The surface we are looking at belongs to a metal-binding protein from Clostridium. It is built mostly of helices, with loops and both ends of the chain at its edges, and it mixes hydrophobic side chains with charged ones. A 91-residue minibinder covers it, chiefly with its first two helices.

Here is the target: MSIKKYINYRFKELNIEELIKFHNPKLIKGYCKQCKKYSTVWSCPEFNFNELELLKSYNYVYLIHSKIYIRDICKSTMDEYYNNLLNIIPEVKDYKDDMGKNFNTLYFSGRLYLDNMLLRIEESYKHSLAIVSGRCLYCNPCEKTKGKKCINPEKLRYSLEALSIDVSSLLKYSLNEEIQWSNDEASNYITCVSALLSKNLIKIDELEDRIIHF

And here is the starting binder: MTPEQRRVHLRDAIGSFRDMVAALQADNYQVFAIELEVLRIFMYLDSPYYREVIAIYDAQGGDVSDPAIKERVIGLLRQAIEETERRLAAI

This is the structural model for those sequences.
């Protein structure tokens, strides 16, 4: 059964200047634990490019807030997702209990689906850039751990947090949402925040339809 | 699903099959496996060639690196692309 049945989306169009107001490298780089792979992967800082220059080369931001509901997924479906992830995302087995297992399984399944979806959508919109919801998952381990160049440059993308965006403040401003920090026992859902940057204006209802029906 | 939505869905599937072929040709089994799992679990696609790729992948425990197996999987993915292109052209 497809994970997309369990995802609720919210969308917001912003000008790039509205996003840049939340660029706060001092604050965001100070949260070391939010960047679990700091300096070990090409998708996390420090970068060999200027973050603001990258962002300013675009005009529009299509913010994508995805909630993935844990309790709506039956055990057999969750076990299927878990088993399929074991060979590609070994971190999925790093849990302490059944709730942690379910959290990891849903998080990484959602990440693989949403990241892949955004890369396909990026192909549909000339002069756009997918902004994914966490570190790159296309290598295990990342070649940076070996001191080598990325072997998947066509799939390498960055999260808002990696680009030093204060996502918590951005969500309050743009969607009137507050991020709940999950623990293994309290969370009803997992949140992924992603975006599509674009030089060109995109009809937001067309983009929404593309995402919902992916 | 509207005809426009179906065209988009088929184009996305073709893109995924092409990425799988390119990944295997580059010995990039992680990218291949991710693309396969995204299509298998999350993007529903009815293709007999792709179903056979999944069956081979599962029978090999996720390891399609043997040259004969890899060549067969690439062949099946190319057939999936050709079939899906025909379906797209018919919409």
């Amino acid at each position: 059964m497809s994970i997309k049945k369990y995802i609720n989306y919210r969308f917001k169009e912003l000008n790039i200047e509205e996003l840049i107001k939340f660029h706060n490298p001092k604050l965001i780089k100070g949260y070391c634990k939010q960047c679990k792979k700091y300096s070990t992967v090409w998708s996390c800082p420090e970068f060999n490019f200027n973050e603001l220059e990258l962002l300013k080369s675009y005009n529009y931001v299509y913010l994508i807030h995805s909630k993935i509901y844990i309790r709506d997924i039956c055990k057999s479906t969750m076990d299927e997702y878990y088993n399929n992830l074991l060979n590609i995302i070994p971190e999925v087995k790093d849990y302490k209990d059944d709730m942690g297992k379910n959290f990891n399984t849903l998080y990484f399944s959602g990440r693989l689906y949403l990241d892949n979806m955004l890369l396909r959508i990026e192909e549909s919109y000339k002069h756009s850039l997918a902004i994914v919801s966490g570190r790159c998952l296309y290598c295990n381990p990342c070649e940076k751990t070996k001191g080598k160049k990325c072997i998947n440059p066509e799939k390498l993308r960055y999260s808002l947090e990696a680009l030093s965006i204060d996502v918590s403040s951005l969500l309050k401003y743009s969607l009137n949402e507050e991020i709940q920090w999950s623990n293994d026992e309290a969370s009803n859902y997992i949140t992924c925040v992603s975006a599509l940057l674009s030089k060109n204006l995109i009809k937001i209802d067309e983009l929404e339809d593309r995402i919902i029906h992916f | 699903m509207t005809p426009e939505q179906r065209r988009v869905h088929l184009r996305d599937a073709i893109g995924s099959f092409r990425d799988m072929v390119a990944a295997l040709q580059a010995d990039n089994y992680q990218v291949f496996a991710i693309e396969l799992e995204v299509l298998r679990i999350f993007m529903y696609l009815d293709s007999p060639y792709y179903r056979e790729v999944i069956a081979i992948y599962d029978a090999q425990g996720g390891d399609v690196s043997d040259p004969a197996i890899k060549e067969r999987v690439i062949g099946l993915l190319r057939q999936a692309i050709e079939e899906t292109e025909r379906r797209l052209a018919a919409i």

Nothing here is measured: every structure, and every effect on binding, comes from a computational model's assessment of the interface.

## Positions 5 and 28

We begin with Q5→R + N28→D in the binder, and predicted affinity decreases sharply. Q5 hydrogen-bonds to the target's D209 and H213; arginine makes a salt bridge with D209 and still rests against H213. At loop position 28, aspartate keeps the hydrogen bond to the target's N152. These contacts don't explain so large a drop, and we can't assign it to either substitution.

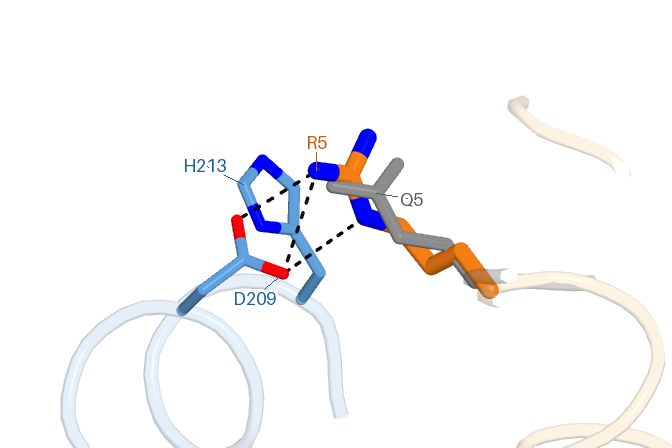
Q5→R beside the target's D209 and H213, with the old side chain gray, the new one orange and target residues blue. These views use one predicted model apiece and draw its polar contacts as dashes; the text goes by what most predictions agree on, which may be fewer bonds.

## Position 19

D19→S scores below the starting design, which remains the current lead. From helix 1, D19 forms salt bridges with the target's R120 and K155, whereas serine manages only a hydrogen bond to K155. The likely lesson is that this positive patch favors a negative partner.

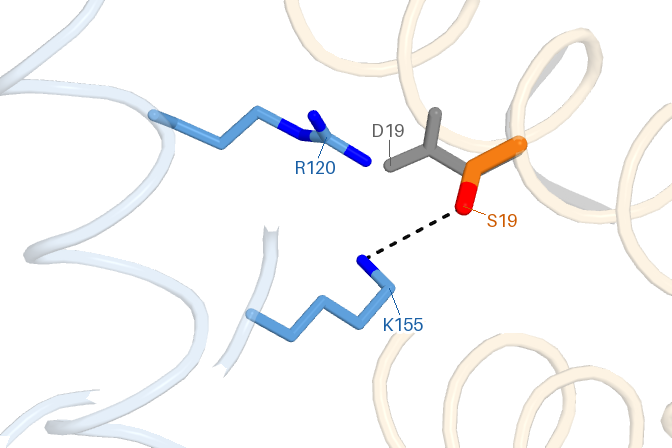
D19→S with the target's R120 and K155.

## Positions 28 and 42

With N28→R + F42→L, the design is expected to be a much weaker binder. Before the change, N28 bonds to the target's N152, and F42, at the end of helix 2, lies among the target's I3, Y81, S109 and Y113. Afterward the model cannot place the binder reliably, so we have no new contacts to interpret.

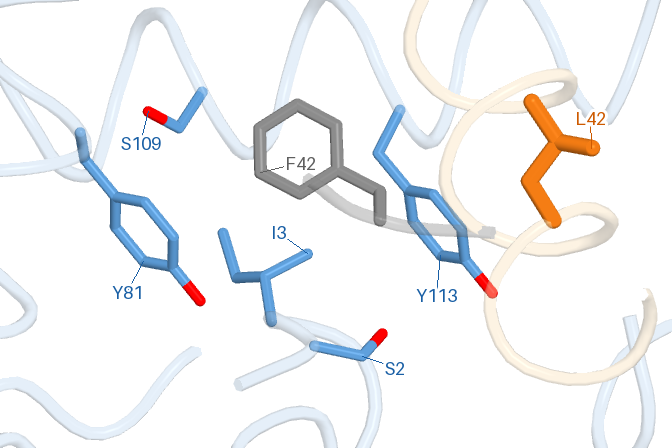
F42→L, with the variant overlaid on the earlier pose, near the target's I3, Y81 and Y113.

## Position 43

M43→D is predicted to be helpful and gives us a new lead. Methionine, in the loop after helix 2, leans on the target's F214, while aspartate only grazes the target's S2 and K5. The binder's I41 now touches S2, and F42 loses its backbone hydrogen bond there. Perhaps a negative charge suits the lysine-rich start of the target chain, though no salt bridge appears.

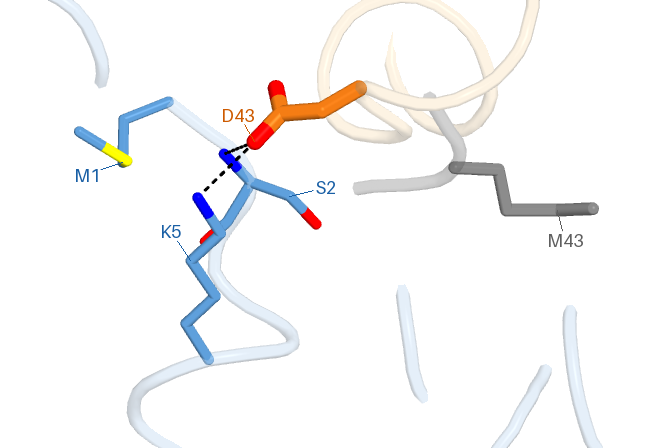
M43→D, with the old binder overlaid on the new pose, near the target's M1, S2 and K5.

## Positions 33 and 38

A33→I + V38→I scores far below the current lead. Both substitutions enlarge helix 2 side chains. Position 33 shifts from the target's I88 to N87, and position 38 trades Y113 for L112 while keeping N116. Hydrogen bonds form elsewhere, but the binder's Q30 loses its bond to the target's L137 backbone. The added bulk may disturb how the helix sits.

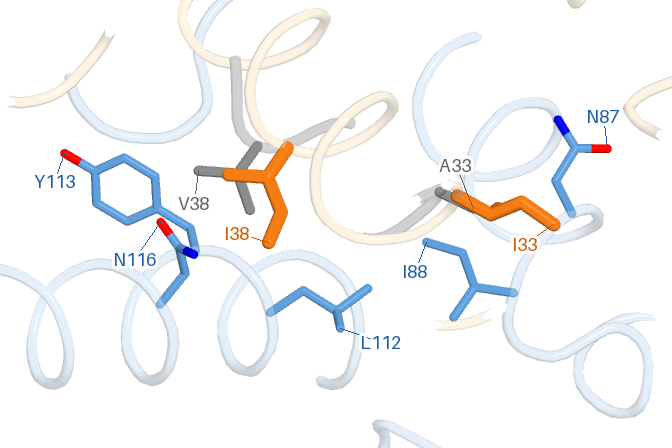
A33→I + V38→I among the target's N87, I88, L112, Y113 and N116.

## Positions 8 and 31

For V8→E + V31→Y, predicted affinity decreases. Glutamate adds a salt bridge to valine's contact with the target's R210, and tyrosine keeps the same target neighbors, Y138 and K155. Nearby, though, the binder's Q30 loses L137 and Y138, and its I34 loses L112. A new salt bridge does not guarantee a better design.

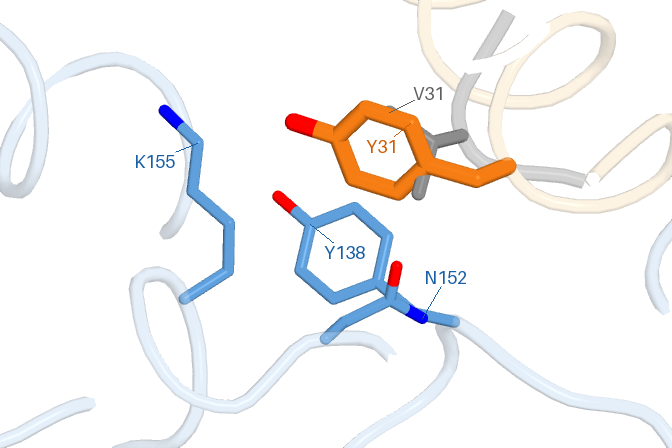
V31→Y beside the target's Y138, N152 and K155.

## Positions 12 and 62

D12→A + G62→Y is predicted to be harmful. Alanine still touches the target's R120 and F214 but gives up aspartate's salt bridge to R210, which the binder's E4 picks up. Tyrosine settles against the target's N87, which glycine only brushed, while the binder's N28 and Q30 each lose a hydrogen bond. Removing the charge at 12 may contribute, but the pair leaves that open.

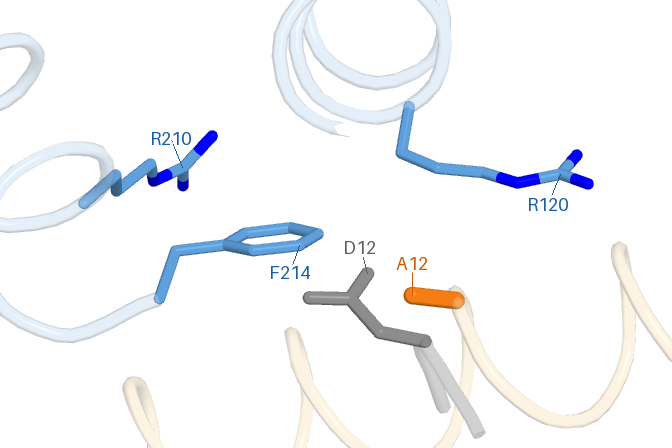
D12→A with the target's R120, R210 and F214.

## Positions 19 and 43

Combine D19→T + D43→M, and we expect a far weaker binder. Threonine scarcely reaches the target's R120 and K155, so both salt bridges go. Methionine returns to the target's F214, undoing our earlier gain. The result agrees with the single substitutions, which favor aspartate at both positions.

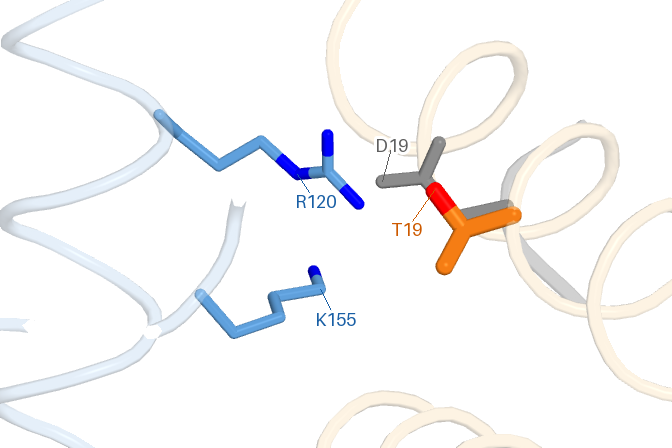
D19→T near the target's R120 and K155.

## Positions 34 and 35

I34→F + E35→I scores well below the current lead. Phenylalanine keeps isoleucine's contacts with the target's I88, L112 and Y138 and adds L137. But E35 had a hydrogen bond to the target's N116 and salt bridges to R120 and K155, and its replacement finds no lasting partner. The binder's Q30 also loses both bonds to the target backbone. Lost charge pairing and crowding are both plausible causes.

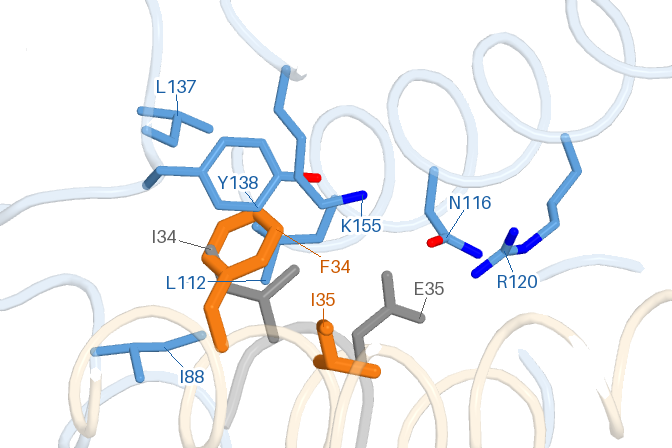
I34→F + E35→I among the target's I88, L112, N116, R120, Y138 and K155.

## Positions 5 and 37

With Q5→R + E37→F, predicted affinity increases, and both substitutions enter the current lead. R5 forms a salt bridge with the target's D209 and a hydrogen bond with H213. E37 touched the target's N84 and I88; phenylalanine also reaches L85, S109 and L112, putting a hydrophobic ring into largely hydrophobic surroundings. That is an attractive explanation, but neither change is tested alone. Notice that R5 also appeared in our first design, so it is tolerable in at least some settings.

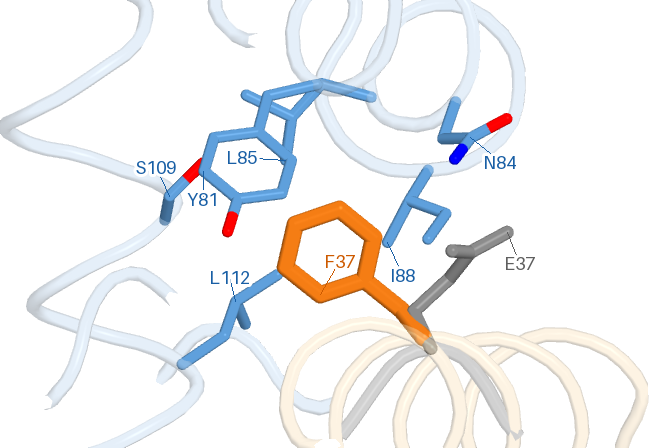
E37→F among the target's N84, L85, I88, S109 and L112.

## Positions 34 and 42

I34→L + F42→T is predicted to be harmless, scoring about level with the current lead, which we keep. Leucine meets the same target residues as isoleucine: I88, L112 and Y138. Threonine preserves the one contact F42 now makes, with the target's Y113, and the binder's I41 gains a backbone hydrogen bond to the target's I3. The ring at 42 looks dispensable.

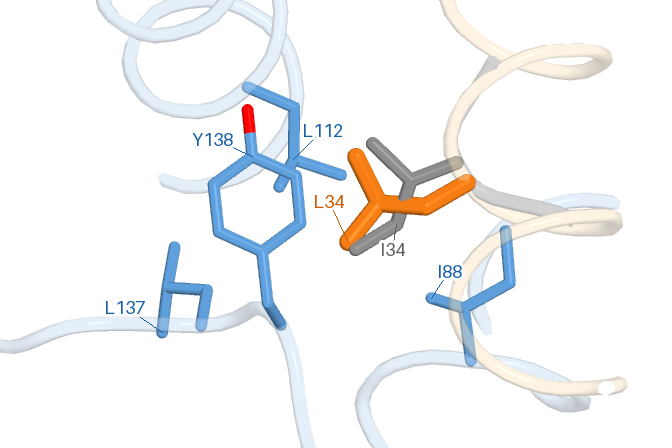
I34→L beside the target's I88, L112, L137 and Y138.

## Positions 34 and 61

I34→Y + G61→I is expected to make a much weaker binder. Tyrosine exchanges the target's I88 for L137, and isoleucine at 61 has no stable contact where glycine skimmed the target's N87. As with phenylalanine at 34, the binder's Q30 loses both bonds to the target backbone. An aromatic ring may be too large here, although losing a loop glycine could also matter.

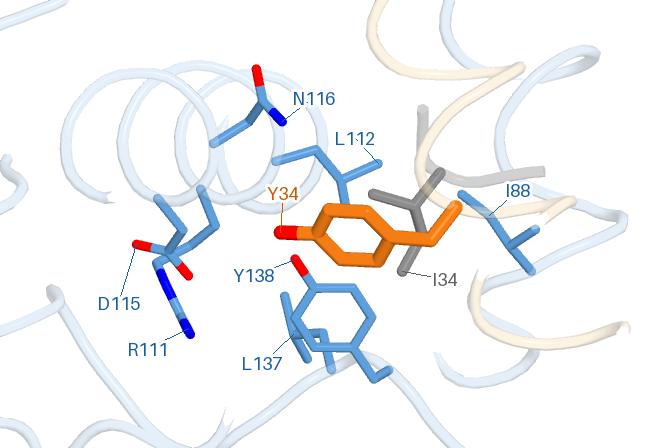
I34→Y among the target's I88, L112, L137 and Y138.

## Positions 9 and 42

H9→Y + F42→G scores above the current lead and takes its place. Tyrosine gives up histidine's hydrogen bond to the target's H213 backbone and makes only glancing contact. Glycine drops the contact with Y113, but its backbone bonds to the target's S2 and K4, and the binder's I41 pairs with the I3 backbone. That I41 bond also formed with threonine at 42, without a gain. Glycine's own bonds may make the difference, though we can't exclude a role for Y9.

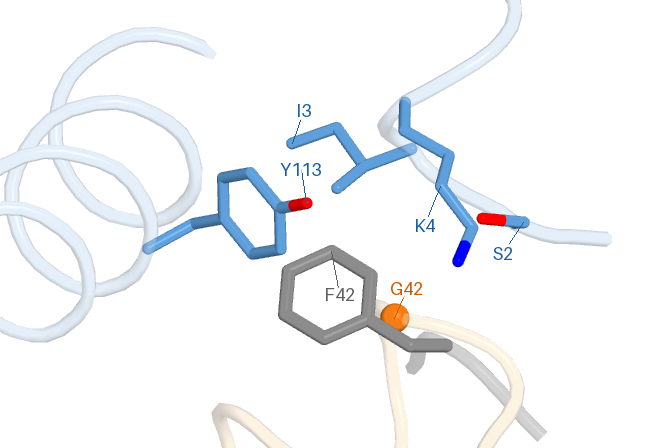
F42→G near the target's S2, I3, K4 and Y113.

## Positions 19 and 37

Predicted affinity decreases with D19→Y + F37→G. Tyrosine hydrogen-bonds to the target's E123, relieving a close approach of like charges, but sacrifices the salt bridges to R120 and K155. Glycine replaces the ring's broad hydrophobic contact with a backbone bond to the target's N84. Either loss could account for the decline.

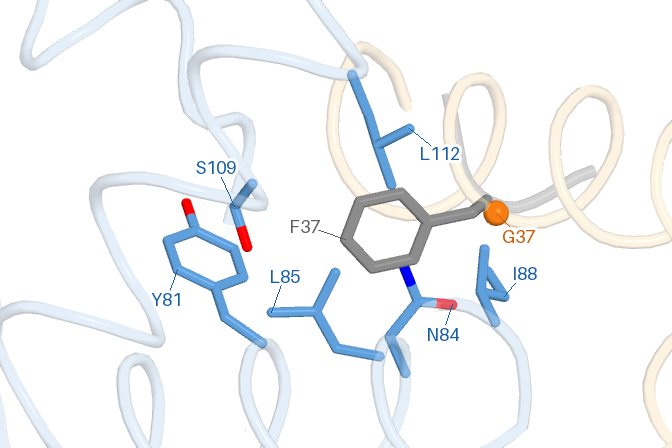
F37→G among the target's N84, L85, I88, S109 and L112.

## Positions 34 and 37

I34→V + F37→L leaves predicted affinity essentially unchanged, and the current lead stays. Valine lets go of the target's I88 but holds L112 and Y138. Leucine keeps N84, I88 and L112 while losing L85 and S109. Somewhat smaller hydrophobic side chains seem sufficient at both positions.

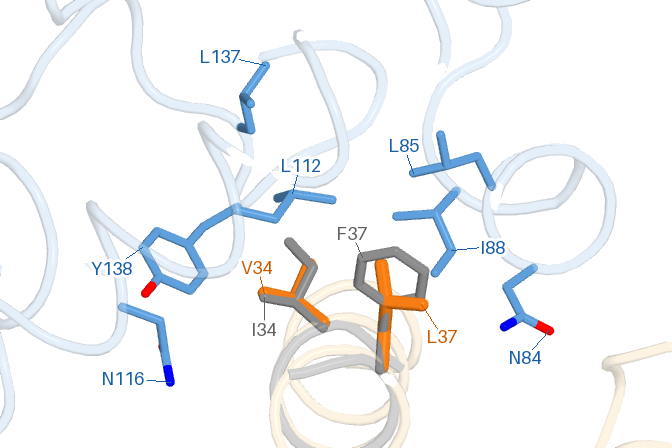
I34→V + F37→L among the target's N84, L85, I88, L112 and Y138.

## What the target wants

The best design carries Q5→R + H9→Y + E37→F + F42→G + M43→D. It is expected to be a much stronger binder than the start, and its interface is modelled with confidence.

Its sequence is: MTPERRRVYLRDAIGSFRDMVAALQADNYQVFAIELFVLRIGDYLDSPYYREVIAIYDAQGGDVSDPAIKERVIGLLRQAIEETERRLAAI

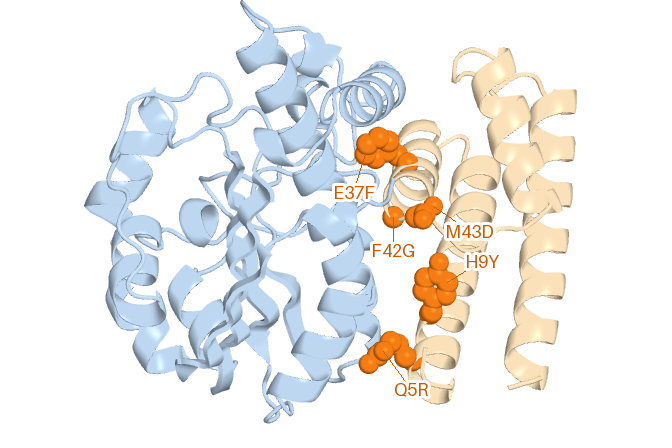
The final complex, with the target pale blue, the binder pale orange and side chains changed from the start as orange spheres.

The predictions favor acidic side chains facing the target's positive residues: binder D19 and probably E35 against R120 and K155, and probably D12 against R210. The binder's R5 offers the opposite charge to the target's D209.

Along helix 2, they favor a fitted hydrophobic face against the target's I88, L112 and Y138. That means isoleucine, leucine or valine at 34, phenylalanine or leucine at 37, and the original small residues at 31, 33 and 38. Where that helix ends, they favor I41 and G42 bonding through their backbones to the start of the target chain, followed by aspartate at 43.

The choices to avoid appear in lower-scoring designs: a neutral residue at 19, methionine at 43, an aromatic ring at 34, extra bulk at 31, 33 or 38, and a charge in place of N28. Only the first two rest on single substitutions, so hold the others more loosely. Finally, watch the binder's Q30, whose bonds to the target's I88 and L137 backbone often disappear in poorer designs, although one neutral design also loses the L137 bond.